Researcher: The target is a bacterial phage tail protein: MALEGMIAEVKLFAGNYAPQNWAFCDGKLLPISQHQALYSILGTSYGGNGTTNFQLPDLRGRTPVGAGNGPGLQTVQVGQKGGRETLTLGIPNLPSHSHTATSTTNLSISANSNDGNTKSPDGNYLSASVYQKDRSTTVPILTYTDSKGGATLNADSISGSVDVNIGNTGNGQPVPIRQPYQGMHYIICLNGTYPPRD

The starting design is an 88-residue minibinder: SRELFLKLSAELIEIFNDIRDKYGGDEESEKYNEFTNVTFDTFIKYFKEGKFKTLSEFADLLEKYIKENGLGQYEEMAKDVIEALRKR

Computed backbone of the complex, before any changes:
Amino acid sequence: MALEGMIAEVKLFAGNYAPQNWAFCDGKLLPISQHQALYSILGTSYGGNGTTNFQLPDLRGRTPVGAGNGPGLQTVQVGQKGGRETLTLGIPNLPSHSHTATSTTNLSISANSNDGNTKSPDGNYLSASVYQKDRSTTVPILTYTDSKGGATLNADSISGSVDVNIGNTGNGQPVPIRQPYQGMHYIICLNGTYPPRD
Amino acid sequence: SRELFLKLSAELIEIFNDIRDKYGGDEESEKYNEFTNVTFDTFIKYFKEGKFKTLSEFADLLEKYIKENGLGQYEEMAKDVIEALRKR
């Protein structure tokens, strides 16, 4: 028993085969010569050459959307495909944010507690200050003290840099965006009542 | 003849339907649609010119057309179509 329908009518169908006079909306090419009434309604809106063949809608994995230009919405053309199953977020898709970074710097000035042996600072270390009185006698010079005062060496006396690198986080994996769904078939009427046109 | 044209075009339609899921996915659907159009345009032209009466003869013409027009972007799909045409 054939399912009654209007040619080009699309319905949900929970069975696993298309009823007589209906086909799954699976993008199949059909010959115009055998489906002239359906072609007069669909044209090539879903594909085909319009001379020998035309194509059915392909609704496998797709949700139908009303065609036209709804106010404040983008235009949807009949037969247009759009949307996606996943979304890859880029920088424009993220809220403004920042990462905190901390660094710990440990500095010391190496020194030698033994008597000095050169007057040149270049390539050498601070040491105990001495005056060489003769070849066998050195005289201590009290250069250091055991308490902190308020004086500071010239700011240029110590130079250096700290590099802080903040590595990337996230790997750009696509985010699935499809709602929970239950699959069934869309069927389209191939033969039936021709829609009246007024 | 018109009867022969309709018979052969229906068989070509079935060939493209048989391969549609292999090549007609969203990522490849543009190539499938393009090659389908190229193939049917060539089919109509050569049939009107009387250049073939069997699908095997059309396969030879299509293979030559693809080579002469540098349509290598369809090479894999074309091999499947030409093989199917020659079996009919």
């Amino acid at each position: 028993m054939a399912l009654e329908g209007m040619i080009a009518e699309v319905k949900l169908f929970a069975g696993n085969y298309a009823p007589q006079n209906w086909a799954f909306c699976d993008g199949k090419l059909l010959p115009i010569s055998q489906h002239q009434a359906l072609y007069s309604i669909l044209g090539t809106s879903y594909g085909g050459n319009g001379t020998t063949n035309f194509q059915l809608p392909d609704l496998r994995g797709r949700t139908p959307v009303g065609a036209g230009n709804g106010p404040g919405l983008q235009t949807v053309q009949v037969g247009q495909k759009g949307g996606r199953e996943t979304l890859t977020l880029g920088i424009p898709n993220l809220p403004s944010h920042s990462h905190t970074a901390t660094s710990t710097t440990n500095l010391s000035i190496s020194a030698n507690s033994n008597d000095g042996n050169t007057k040149s600072p270049d390539g050498n270390y601070l040491s105990a200050s001495v005056y060489q009185k003769d070849r066998s006698t050195t005289v201590p010079i009290l250069t250091y003290t055991d308490s902190k005062g308020g004086a500071t060496l010239n700011a240029d006396s110590i130079s250096g840099s700290v590099d802080v690198n903040i590595g990337n986080t996230g790997n750009g994996q696509p985010v699935p965006i499809r709602q929970p769904y239950q699959g069934m078939h869309y069927i389209i009427c191939l033969n039936g009542t021709y829609p009246p046109r007024d | 003849s018109r009867e022969l044209f309709l018979k052969l075009s229906a068989e070509l339609i079935e060939i493209f339907n048989d391969i549609r899921d292999k090549y007609g996915g969203d990522e490849e659907s543009e190539k499938y649609n393009e090659f389908t159009n190229v193939t049917f345009d060539t089919f109509i032209k050569y049939f009107k010119e009387g250049k073939f009466k069997t699908l095997s003869e059309f396969a030879d013409l299509l293979e030559k057309y693809i080579k002469e027009n540098g349509l290598g972007q369809y090479e894999e799909m074309a091999k499947d179509v030409i093989e199917a045409l020659r079996k009919r």

Where do they meet?

Modeller: Mostly along the binder's first helix. Its I13 rests against target L29, P31 and N53, while its N17 lies against K28 and L29 and hydrogen-bonds to the L29 backbone. Binder R20, D21 and D26 form salt bridges with target D26, R60 and R62, respectively. Binder F5 and I44 both lean on target T52. All structures and outcomes here are computed predictions, not measurements. Each variant is compared with the template, the best design so far.

Researcher: What do the binder changes F5->M, Y32->A and F40->S do?

Modeller: They are predicted to diminish binding. Binder S40 gains a hydrogen bond to target N49, but M5 only grazes T52 and A32 loses a faint touch on L29. Binder R20 also loses its bonds to target D26. Those losses may outweigh some new packing on target L29 and T52.

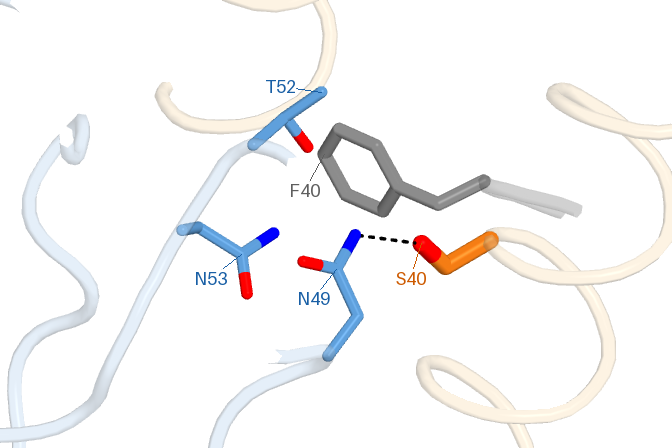
F40->S beside target N49, T52 and N53, with the old side chain gray, the new one orange and target residues blue. Each close-up shows one of several predicted models, with close polar atoms joined by dashes; only those that persist from model to model count as bonds in the text.

Researcher: And L6->H, I13->T and F40->T?

Modeller: That set is computed to be strongly unfavorable, and the binder cannot be placed reliably. Threonine is smaller and more polar than isoleucine, so it may cover target L29 and P31 poorly. The other two positions had only marginal contacts.

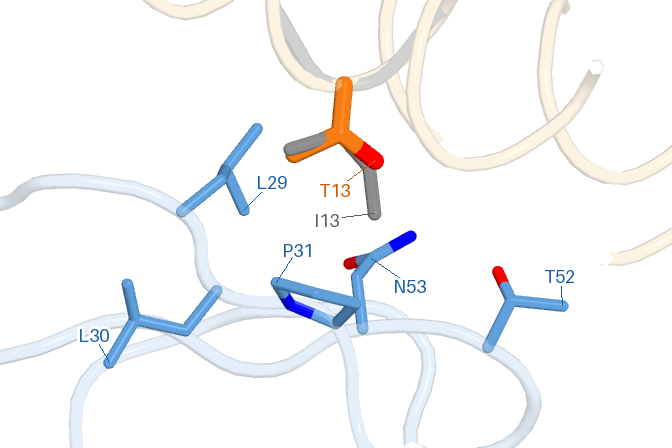
I13->T, overlaid on the template's pose, with target L29, P31 and N53.

Researcher: What about D26->E with N37->Y, in the second helix?

Modeller: Binding is predicted to diminish, and the pose becomes uncertain. Glutamate keeps the charge that paired with target R62 but lengthens the side chain, while tyrosine adds bulk beside target G48 and N49. Either could disturb the fit.

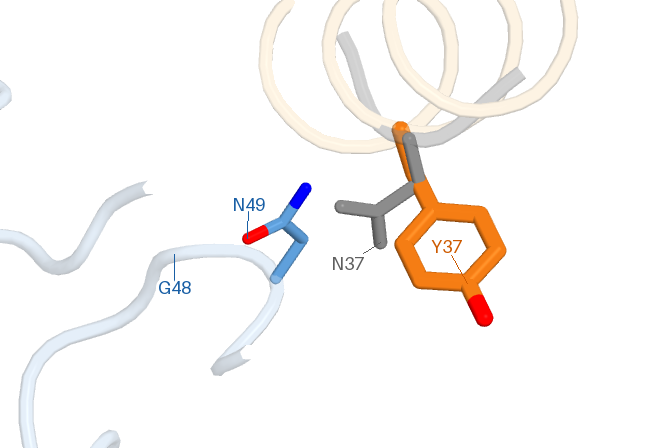
N37->Y beside target G48 and N49.

Researcher: How do S9->T and D18->N fare, in the first helix?

Modeller: They are predicted to boost binding, so this variant becomes the template. Binder S9 had no lasting contact, whereas T9 packs against target T52, plausibly through its extra methyl group. Position 18 stays clear of the target, though its lost charge could also matter.

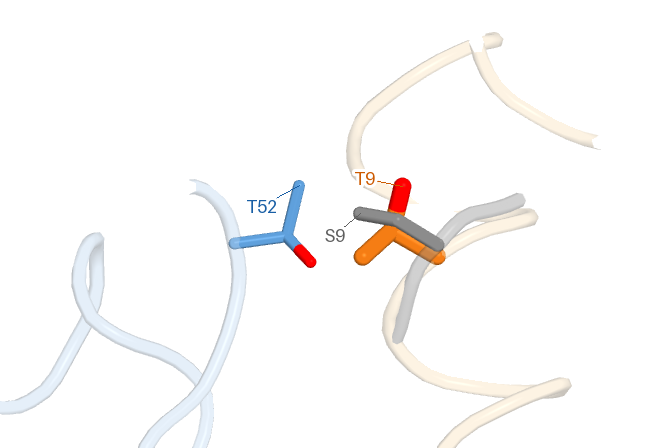
S9->T beside target T52.

Researcher: What happens with F5->Q, R20->Q, D21->E and Y32->W?

Modeller: Predicted binding is essentially unchanged, and the template stays. Binder Q5 leaves target T52, and W32 makes no lasting contact. Q20 keeps a hydrogen bond to the target's G27 backbone and loses the salt bridge to D26, but it no longer puts a positive charge near K28 and R60. Binder E21 pairs with both of those residues, so gains and losses may cancel.

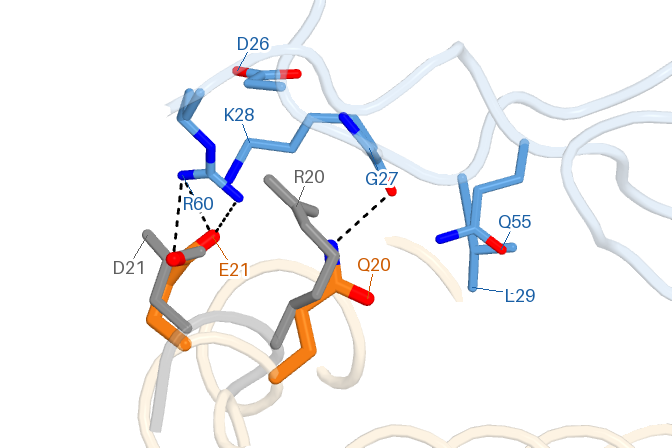
R20->Q and D21->E with target D26, G27, K28 and R60.

Researcher: And I13->L, N17->E, D26->S and N37->V?

Modeller: These are predicted to diminish binding sharply, leaving no dependable pose. Leucine is as hydrophobic as isoleucine but branches differently, which could spoil the fit on target L29 and P31. Glutamate also replaces the amide that bonded to the L29 backbone. With four changes, the cause stays open.

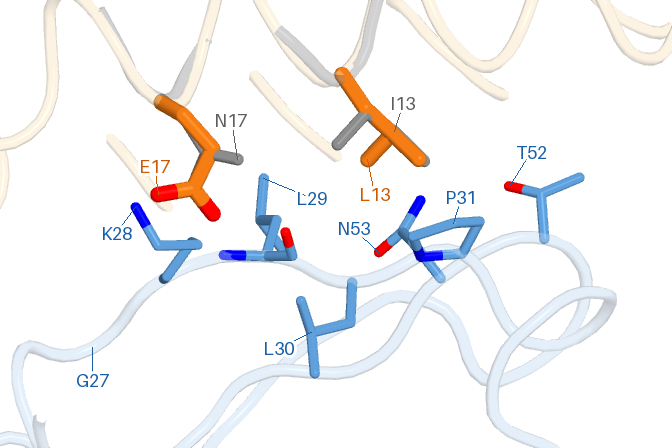
I13->L and N17->E, overlaid on the template's pose, with target K28, L29 and P31.

Researcher: What about T9->N, I13->N, N17->Q and N37->Q?

Modeller: The computed effect is very unfavorable, with no trustworthy placement. Asparagines replace the binder's nonpolar contacts with target T52, L29 and P31. Q17 retains an amide, but its extra carbon may misalign it with the L29 backbone.

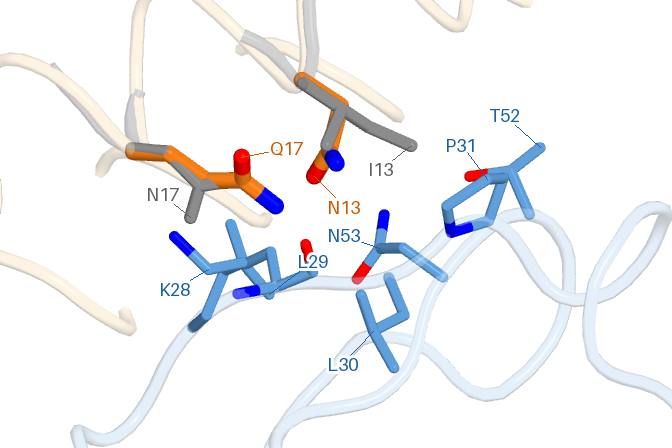
I13->N and N17->Q, overlaid on the template's pose, with target K28, L29, P31 and N53.

Researcher: How about F16->Y, N17->D, R20->Q and T36->V?

Modeller: A large drop in binding is predicted, and the docking is unresolved. Binder F16 and T36 only brushed target L29, and R20->Q was tolerated earlier in different company. That casts suspicion on binder D17, which has asparagine's shape but no side-chain NH2 to donate a hydrogen bond.

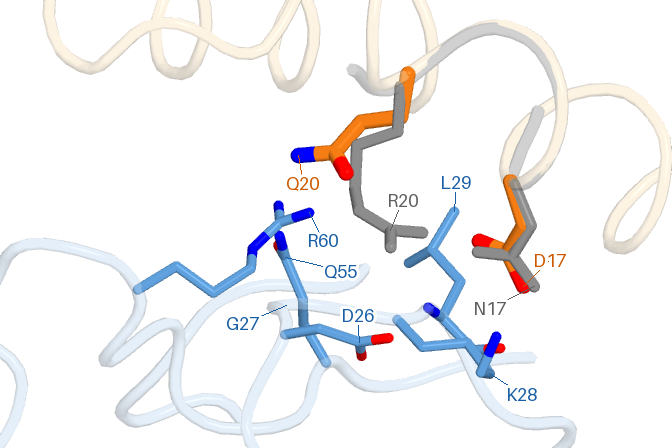
R20->Q and N17->D, overlaid on the template's pose, with target D26, K28, L29 and R60.

Researcher: And F5->Y with N17->L?

Modeller: This pair is computed to be highly unfavorable, and no convincing pose emerges. Leucine's side chain cannot hydrogen-bond to the target's L29 backbone. Binder position 5 accepted glutamine earlier, so position 17 is the likelier cause, although tyrosine could fit poorly at target T52.

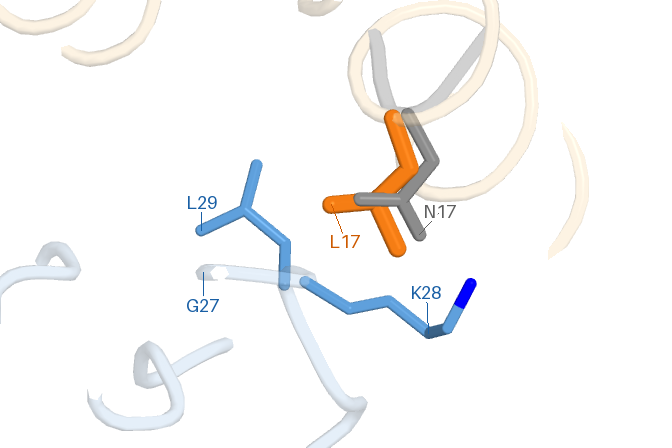
N17->L, overlaid on the template's pose, with target G27, K28 and L29.

Researcher: What do I13->T, D21->Q and F40->L do?

Modeller: They are predicted to diminish binding greatly, and the binder's position is uncertain. T13 again offers less nonpolar surface to target L29 and P31, while Q21 lacks the charge that paired with target R60. Binder F40 had only light contacts to lose.

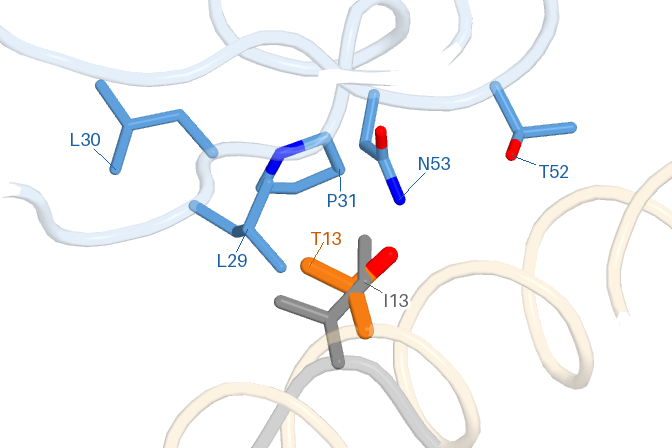
I13->T with target L29, P31 and N53.

Researcher: What about L6->Q, D21->W and D26->K?

Modeller: The combination is computed to be unfavorable. Binder Q6 skims target S33, as leucine did. W21 gives up the salt bridge to target R60, and K26 loses a light contact with R62. Binder R20 switches partners from target D26 to D58. Replacing two acids, one with a base, probably suits these target arginines poorly.

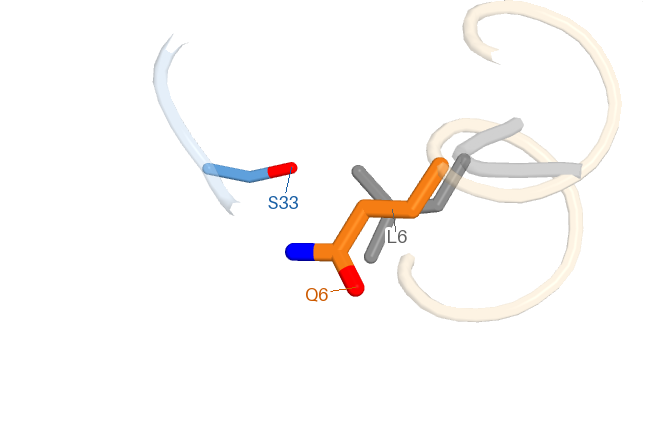
L6->Q beside target S33.

Researcher: And D41->N, F43->E and M77->Y?

Modeller: Binding is predicted to get a boost, making this the new template. None of these positions had a lasting contact, and now only binder N41 brushes the target, at N49. However, binder N37 now packs against target N49, and I44 extends to T51. The second helix may sit more snugly, but no single change can be credited.

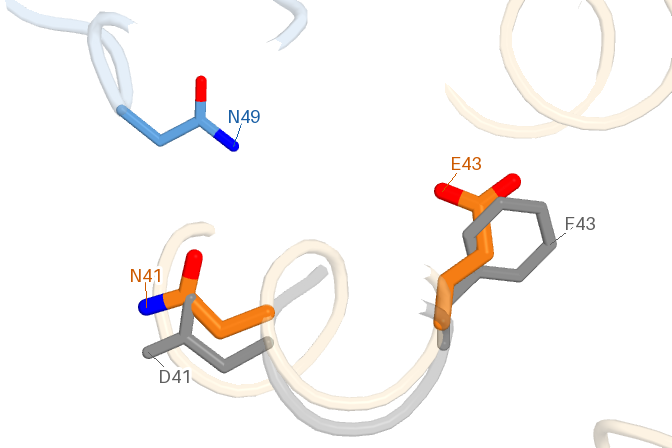
D41->N and F43->E with target N49.

Researcher: How do T9->A, N41->L and I44->F fare?

Modeller: They are computed to be strongly unfavorable. All three binder positions lose contact: 9 with target T52, 41 with N49, and 44 with T51 and T52. Alanine is probably too short, and phenylalanine may be the wrong shape for this loop.

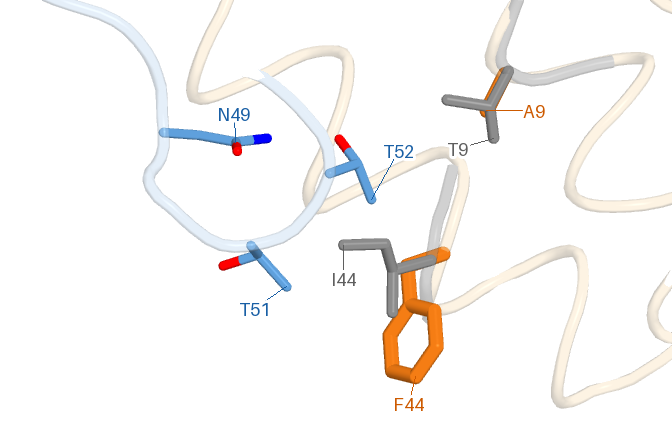
I44->F and T9->A with target N49, T51 and T52.

Researcher: What happens with A10->D, E30->K, K51->R and E76->P?

Modeller: The computed effect is favorable, and all four enter the template. Binder D10, in the first helix, forms a hydrogen bond to target Q34 that alanine's side chain could not make. Binder D26 also gains packing against target K81. The other three changed residues make no lasting contact, so the new bond is a plausible explanation, though it is not isolated.

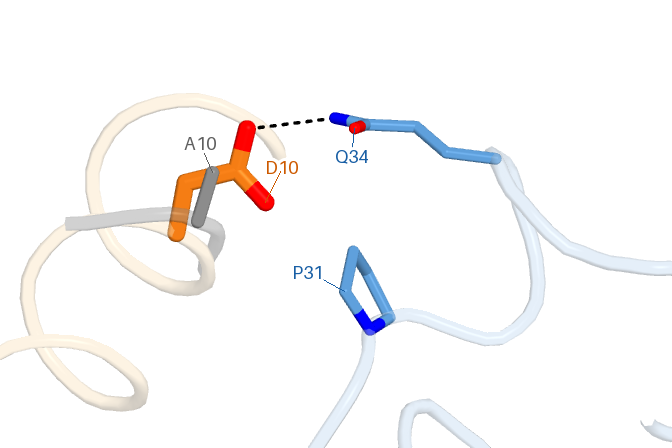
A10->D with target P31 and Q34.

Researcher: And I13->A, D21->N and N41->L?

Modeller: These are predicted to diminish binding steeply, with no reliable pose. Alanine removes most of the side chain covering target L29, P31 and N53. Binder N21 cannot form a salt bridge with target R60, and L41 replaces a polar group beside target N49.

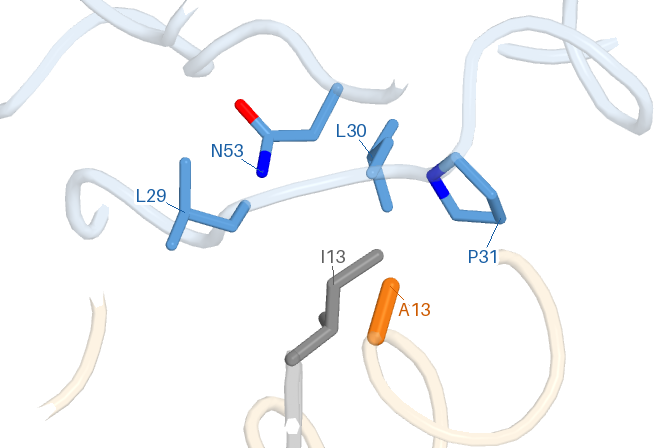
I13->A with target L29, P31 and N53.

Researcher: Which design comes out best overall?

Modeller: The template carrying S9->T, D18->N, D41->N, F43->E, M77->Y, A10->D, E30->K, K51->R and E76->P. It is predicted to bind far better than the start, with a confidently modelled interface. Its sequence is: SRELFLKLTDELIEIFNNIRDKYGGDEESKKYNEFTNVTFNTEIKYFKEGRFKTLSEFADLLEKYIKENGLGQYEPYAKDVIEALRKR

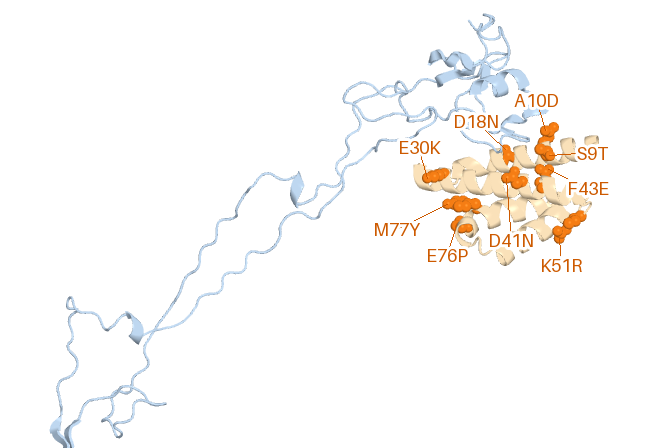
The whole final complex, with the target pale blue, the binder pale orange and side chains that differ from the start as orange spheres.

Researcher: So what does this target want from a binder?

Modeller: The predictions favor isoleucine at binder position 13, covering target L29, P31 and N53, and asparagine at 17, bonding to the L29 backbone. Every variant replacing either fares far worse, even with similar side chains, though always alongside other changes.

At the target's loop from N49 to T52, they favor binder T9 and I44 against the threonines and N37 against N49, with F40 resting on neighboring N53. They also favor a hydrogen-bond acceptor such as aspartate at binder 10 for target Q34, and acids at 21 and 26 facing target R60 and R62. Binder F5 and R20 contribute contacts but appear replaceable, at least when glutamate occupies 21.

The predictions argue against reshaping binder 13 or 17, removing the acids that face the target's arginines, or combining a smaller residue at 9 with a bulky ring at 44.